Nanobody mutants against a TusA family sulfurtransferase

The surface this nanobody covers runs from a loop in the target's N-terminal region, across neighbouring strands with exposed hydrophobic side chains, to acidic residues on a helix. The target is a TusA family sulfurtransferase from Pseudomonadota, and the binder is a VHH of 122 residues.

Target sequence: MSRRPPSSDDPPAPSGADSPASVEVDQTLDVRSLMCPMPVLKAKVALADLAAGQVLRVLATDPHSVADFEAFCDKTGHELLSSRQNDDVFEFILRRHA

Starting binder: QVQLVESGGGVVQPGRSLRLSCAASGFEFIHHRSGWYRQAPGKQRELVASIMGIKGRTNYADSVKGRFTISRDNSKNTMYLQMNSLKPEDTAVYYCATRIFDRSRERLEVHWGQGTQVTVSS

Every structure and outcome here is a computed prediction, unconfirmed by experiment. Numbering is sequential along each chain, with no antibody scheme applied. All mutations are in the binder, and each mutant is built on and compared with the baseline, the best design so far.

1. The predicted effect of R33F on binding is negative. In CDR1, R33 lies against target A17 and L81, forms a salt bridge with target D18, and hydrogen-bonds to the backbone of target L80 and L81. The mutant cannot be placed reliably, so a poor fit for the rigid aromatic ring is only an inference. The start remains the baseline.

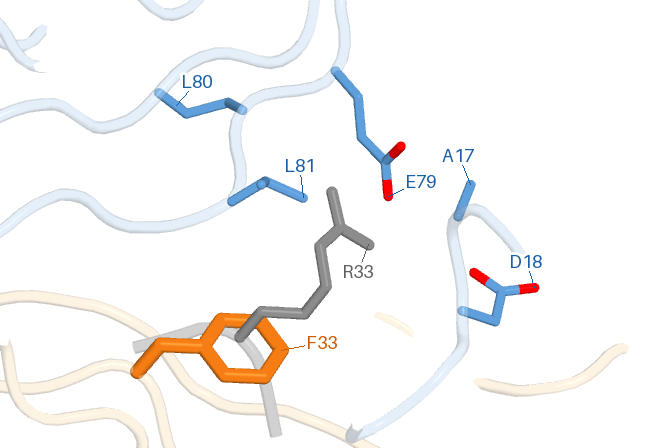
R33F beside target A17, D18, E79, L80 and L81, with the old side chain gray, the new one orange and target residues blue. Each close-up shows one of several predicted models, with close polar atoms joined by dashes; only those that persist from model to model count as bonds in the text.

2. The sequence containing H31L and I54N is predicted to bind more loosely. H31 hydrogen-bonds to the backbone of target S83 and rests against target S83 and R84. In CDR2, I54 covers target V66 and E70 on the helix. No dependable pose emerges. Losing either histidine's polar ring or isoleucine's hydrophobic surface could be responsible, and neither mutation is kept.

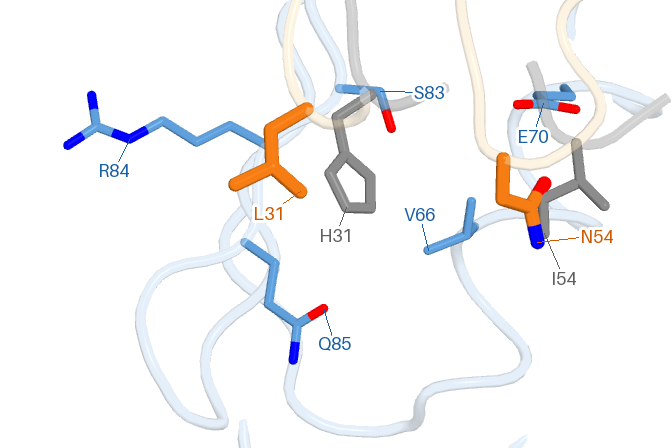
H31L and I54N with target V66, E70, S83, R84 and Q85.

3. After L108V and V110F, the modelled affinity is lower. In CDR3, L108 sits among target V23, L81 and I93, while V110 touches target A21 and bonds through its backbone to target S22. The mutant's placement is uncertain, and this pair cannot separate shrinking one side chain from enlarging the other. The baseline stands.

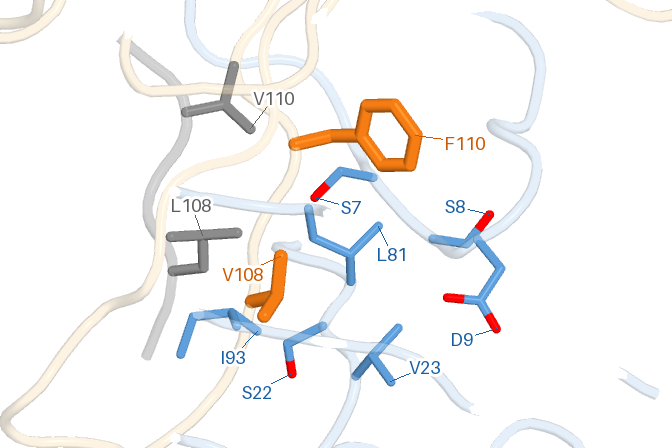
L108V and V110F with target residues including S22, V23, L81 and I93.

4. Entry for V110L: a predicted improvement on the baseline. Leucine keeps the contact with target A21, and its backbone now pairs with that residue's backbone instead of bonding to target S22. The pose shifts, adding hydrogen bonds from binder R99 to target P20 and from binder R107 to target S22. These may outweigh the contacts lost between binder R33 and target A17 and D18, and between binder Y37 and target P20. V110L is carried forward.

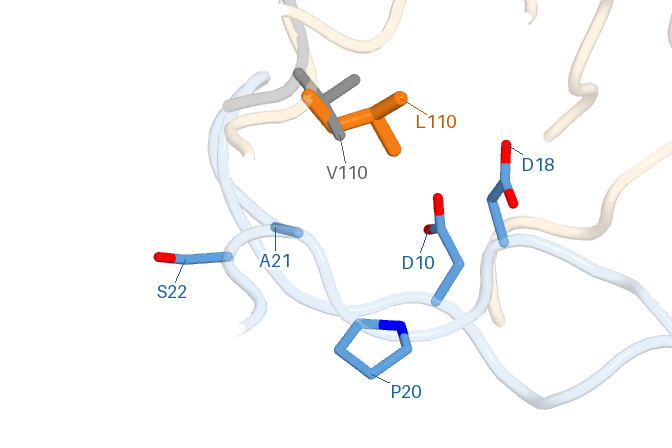
V110L with target D10, D18, P20, A21 and S22.

5. I'd call M52Y a heavy loser for predicted binding. M52 in CDR2 lies along the target strand from L80 to S83, whereas the tyrosine mutant has no trustworthy pose. A flexible methionine can plausibly follow this surface in a way that a broad ring cannot. M52 stays.

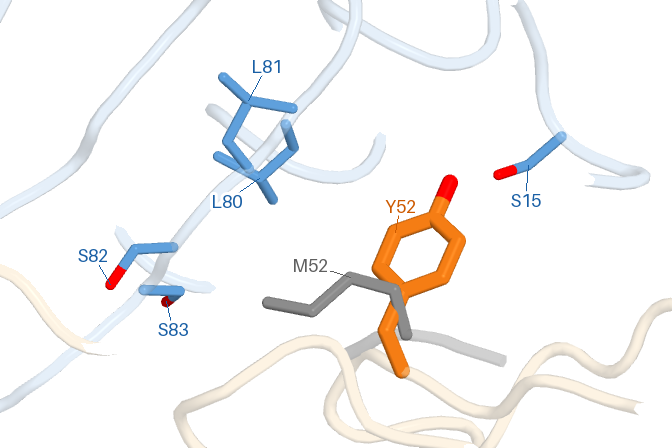
M52Y with target S15 and L80 through S83.

6. The sequence containing M52V and R107K is expected to bind far more loosely. Besides shortening M52, it replaces an arginine that hydrogen-bonds to target S22 and runs along target S22, V23 and E24. Valine has less reach, and lysine lacks the flat guanidinium group. With the mutant's position unresolved, either or both could matter, and both are dropped.

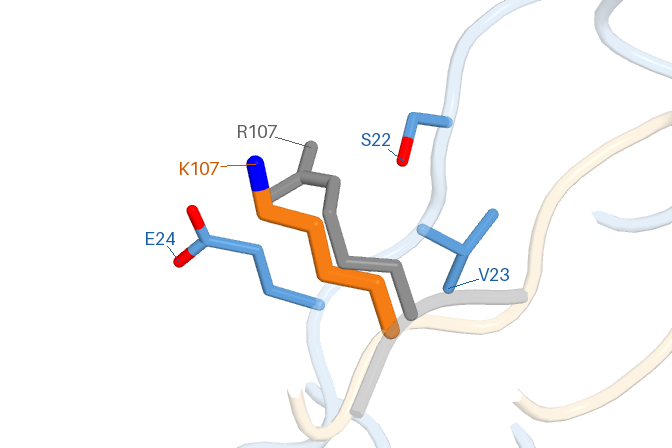
R107K with target S22, V23 and E24.

7. After R103K, the computed affinity is about the same. R103 forms a salt bridge with target E91 but also sits near the positive charges of target R57 and R84. Lysine makes no lasting contact, and binder L108 gains packing against target V23. Giving up attraction and repulsion together may roughly cancel. The baseline keeps R103.

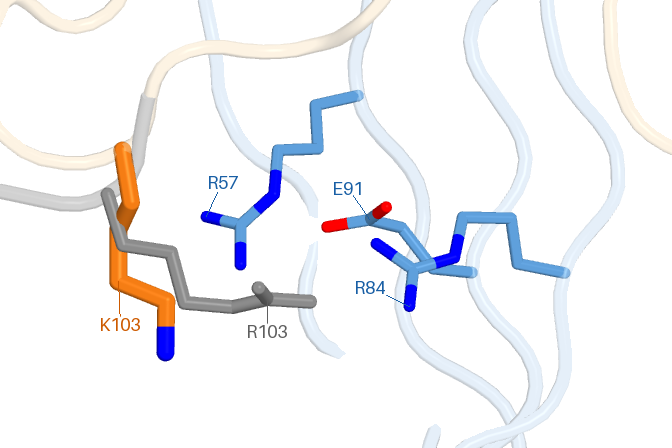
R103K with target R57, R84 and E91.

8. Entry for K55H: essentially no predicted change from the baseline. The backbone hydrogen bond to target E70 survives, histidine adds a side-chain bond to the same glutamate, and binder L108 picks up target V23. The added contacts do not explain the flat outcome. K55 is retained.

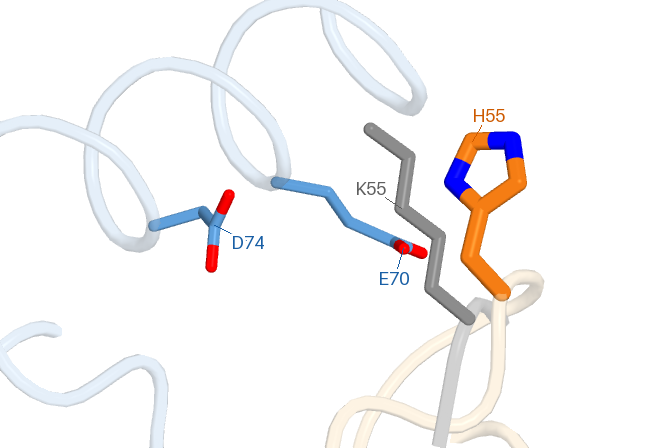
K55H with target E70 and D74.

9. I'd call R33D a loser by a wide margin in predicted binding. In this baseline, R33 bonds to the backbone of target L80 and L81 and leans on the latter. The mutant finds no reliable placement. Aspartate offers little hydrophobic surface, and its charge may be unwelcome near target D18 and E79. It is discarded.

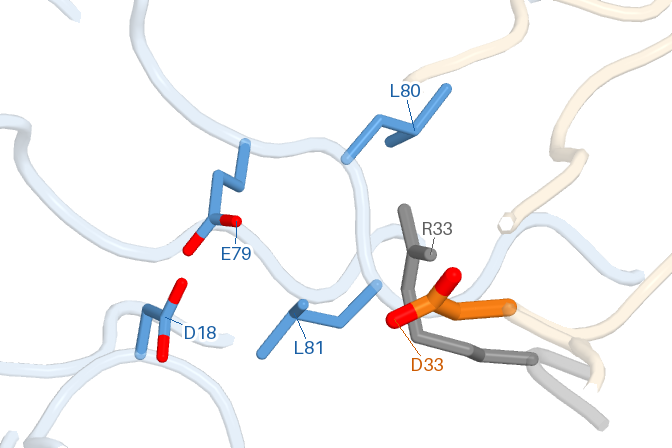
R33D with target D18, E79, L80 and L81.

10. The computed effect of H32I on binding is strongly negative. H32 only grazes target L81, S82 and R84, yet isoleucine leaves the complex without a credible pose. Such light contacts do not account for the loss, though histidine may help shape CDR1. H32 stays.

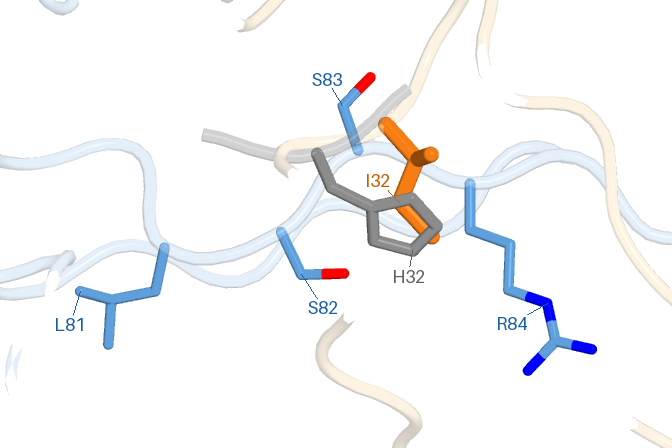
H32I with target L81 through R84.

11. The sequence containing L110Y is predicted to bind much more loosely. L110 holds target A21 through packing and a backbone hydrogen bond, and the mutant cannot be positioned with confidence. Since the mutant carrying F110 also lost ground, I infer that this loop site prefers an aliphatic side chain to a ring. L110 remains.

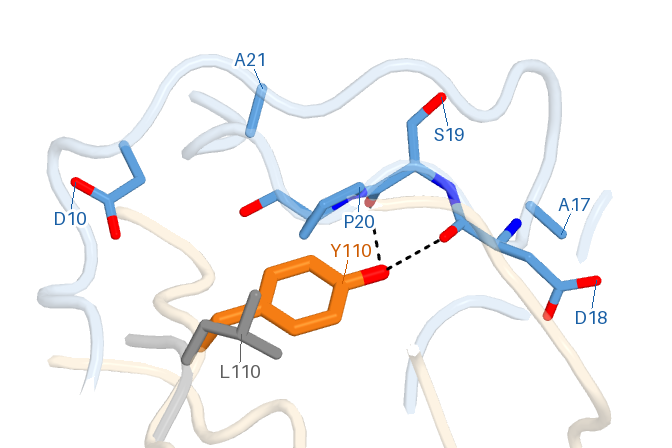
L110Y with target D10 and A17 through A21.

12. After R33L and E106N, the predicted affinity is higher. L33 gives up arginine's bond to target L80, keeps the backbone pairing with target L81, and packs against target E79 and L81. Where E106 only brushes target E24 and V25, N106 bonds to the backbone of target V25 through both main chain and side chain. Binder R107 gains a salt bridge with target E24, and binder L108 gains contact with target V23. Both mutations join the baseline, and neither can be credited alone.

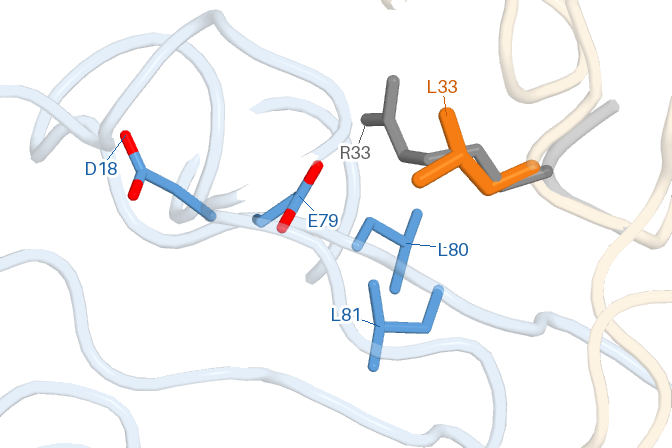
R33L with target D18, E79, L80 and L81.

13. Entry for N106V: a predicted regression from the baseline. Valine preserves the backbone pairing with target V25 but cannot supply the side-chain hydrogen bond. The binder shifts, and its L108 loses contact with target V23. This suggests that the amide helps hold CDR3 against the target, and N106 is kept.

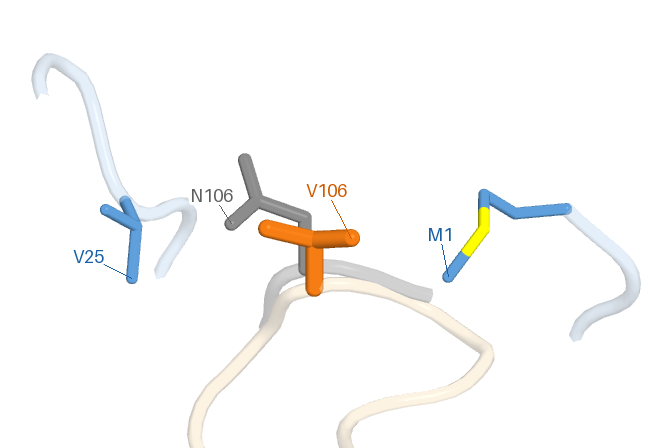
N106V with target M1 and V25, the old binder overlaid on the new pose.

14. I'd call L108Y a severe loser for modelled binding. L108 pairs with the backbone of target V23 and fits its side chain among target V23, L81 and I93. No convincing pose is found with tyrosine, which is probably too bulky for this hydrophobic patch. The baseline is unchanged.

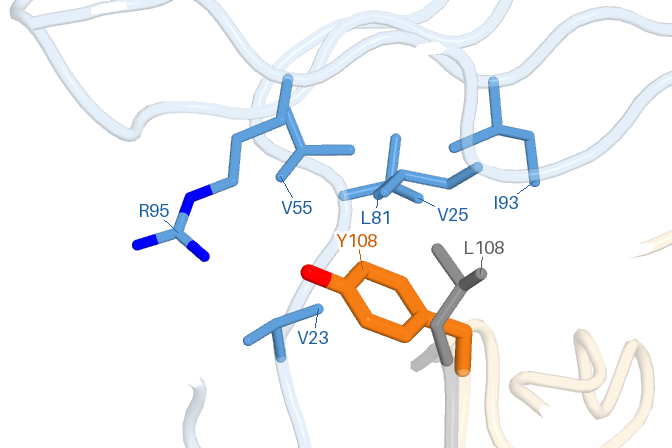
L108Y laid onto the earlier design's pose, with target V23, V25, V55, L81, I93 and R95.

15. The expected effect of L33W on binding is strongly negative. Leucine's packing and backbone pairing give way to a glancing contact with target L81. As the pose moves, binder H31 loses its backbone pairing with target S83, binder M52 leaves target L81, and binder K55 loses its bond to target E70. New contacts from binder R99 to target L81 and binder L108 to target S82 do not compensate. As with phenylalanine, a ring appears to fit poorly, so L33 stays.

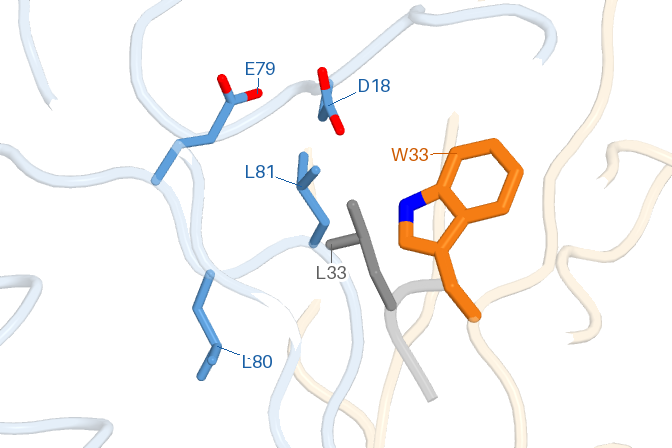
L33W with target D18, E79, L80 and L81.

16. The sequence containing L108V is predicted to bind far more tightly. Valine no longer packs against target V23, but keeps the backbone pairing there and still meets target L81 and I93. In the shifted pose, binder I54 gains target V66 and binder R99 packs against target S19. Binder M52 loses target L81, while binder R103 escapes the like charge of target R84. A smaller side chain may let the whole binder settle better, and V108 is kept. This points to V110F as the liability in mutant 3, although the background also differs.

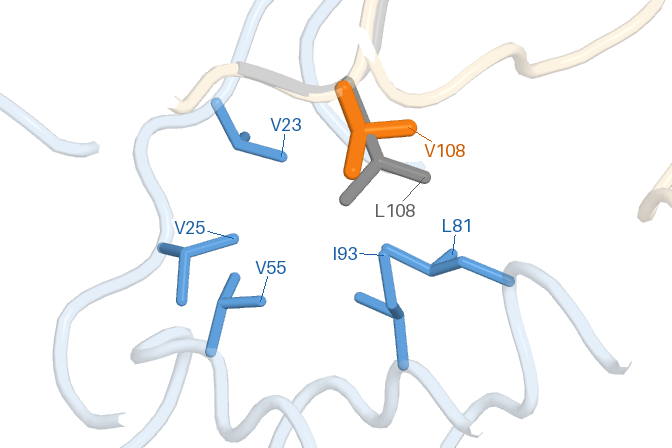
L108V with target V23, V25, V55, L81 and I93.

The best design carries R33L, E106N, L108V and V110L. It has a confidently modelled interface and is predicted to bind far better than the start.

Final binder: QVQLVESGGGVVQPGRSLRLSCAASGFEFIHHLSGWYRQAPGKQRELVASIMGIKGRTNYADSVKGRFTISRDNSKNTMYLQMNSLKPEDTAVYYCATRIFDRSRNRVELHWGQGTQVTVSS

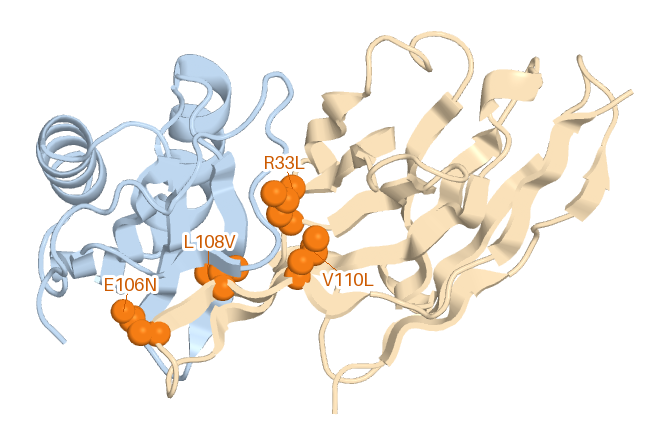
The whole final complex, with the target pale blue, the binder pale orange and side chains that differ from the start as orange spheres.

The predictions favor a binder whose CDR3 pairs backbone to backbone with target A21, V23 and V25. The preferred binder side chains are leucine at 110, compact valine at 108 and a hydrogen-bonding asparagine at 106. Between them, binder R107 engages target S22 and E24. Binder F101 covers target V25, R57 and I93, although no mutant tests it.

Along the target strand from E79 to R84, the predictions favor leucine at binder position 33, seen together with N106, plus flexible methionine at 52 and the retained histidines at 31 and 32. On the helix, binder I54 meets target V66, while binder K55 and R57 form salt bridges with target D74. Binder positions 55 and 103 tolerate the substitutions tried.

The predictions disfavor aromatic rings at binder positions 33, 52, 108 and 110, aspartate at 33, isoleucine at 32 and valine at 106. Overall, they favor side chains of moderate size that pack against the target while leaving the two backbones close enough to pair.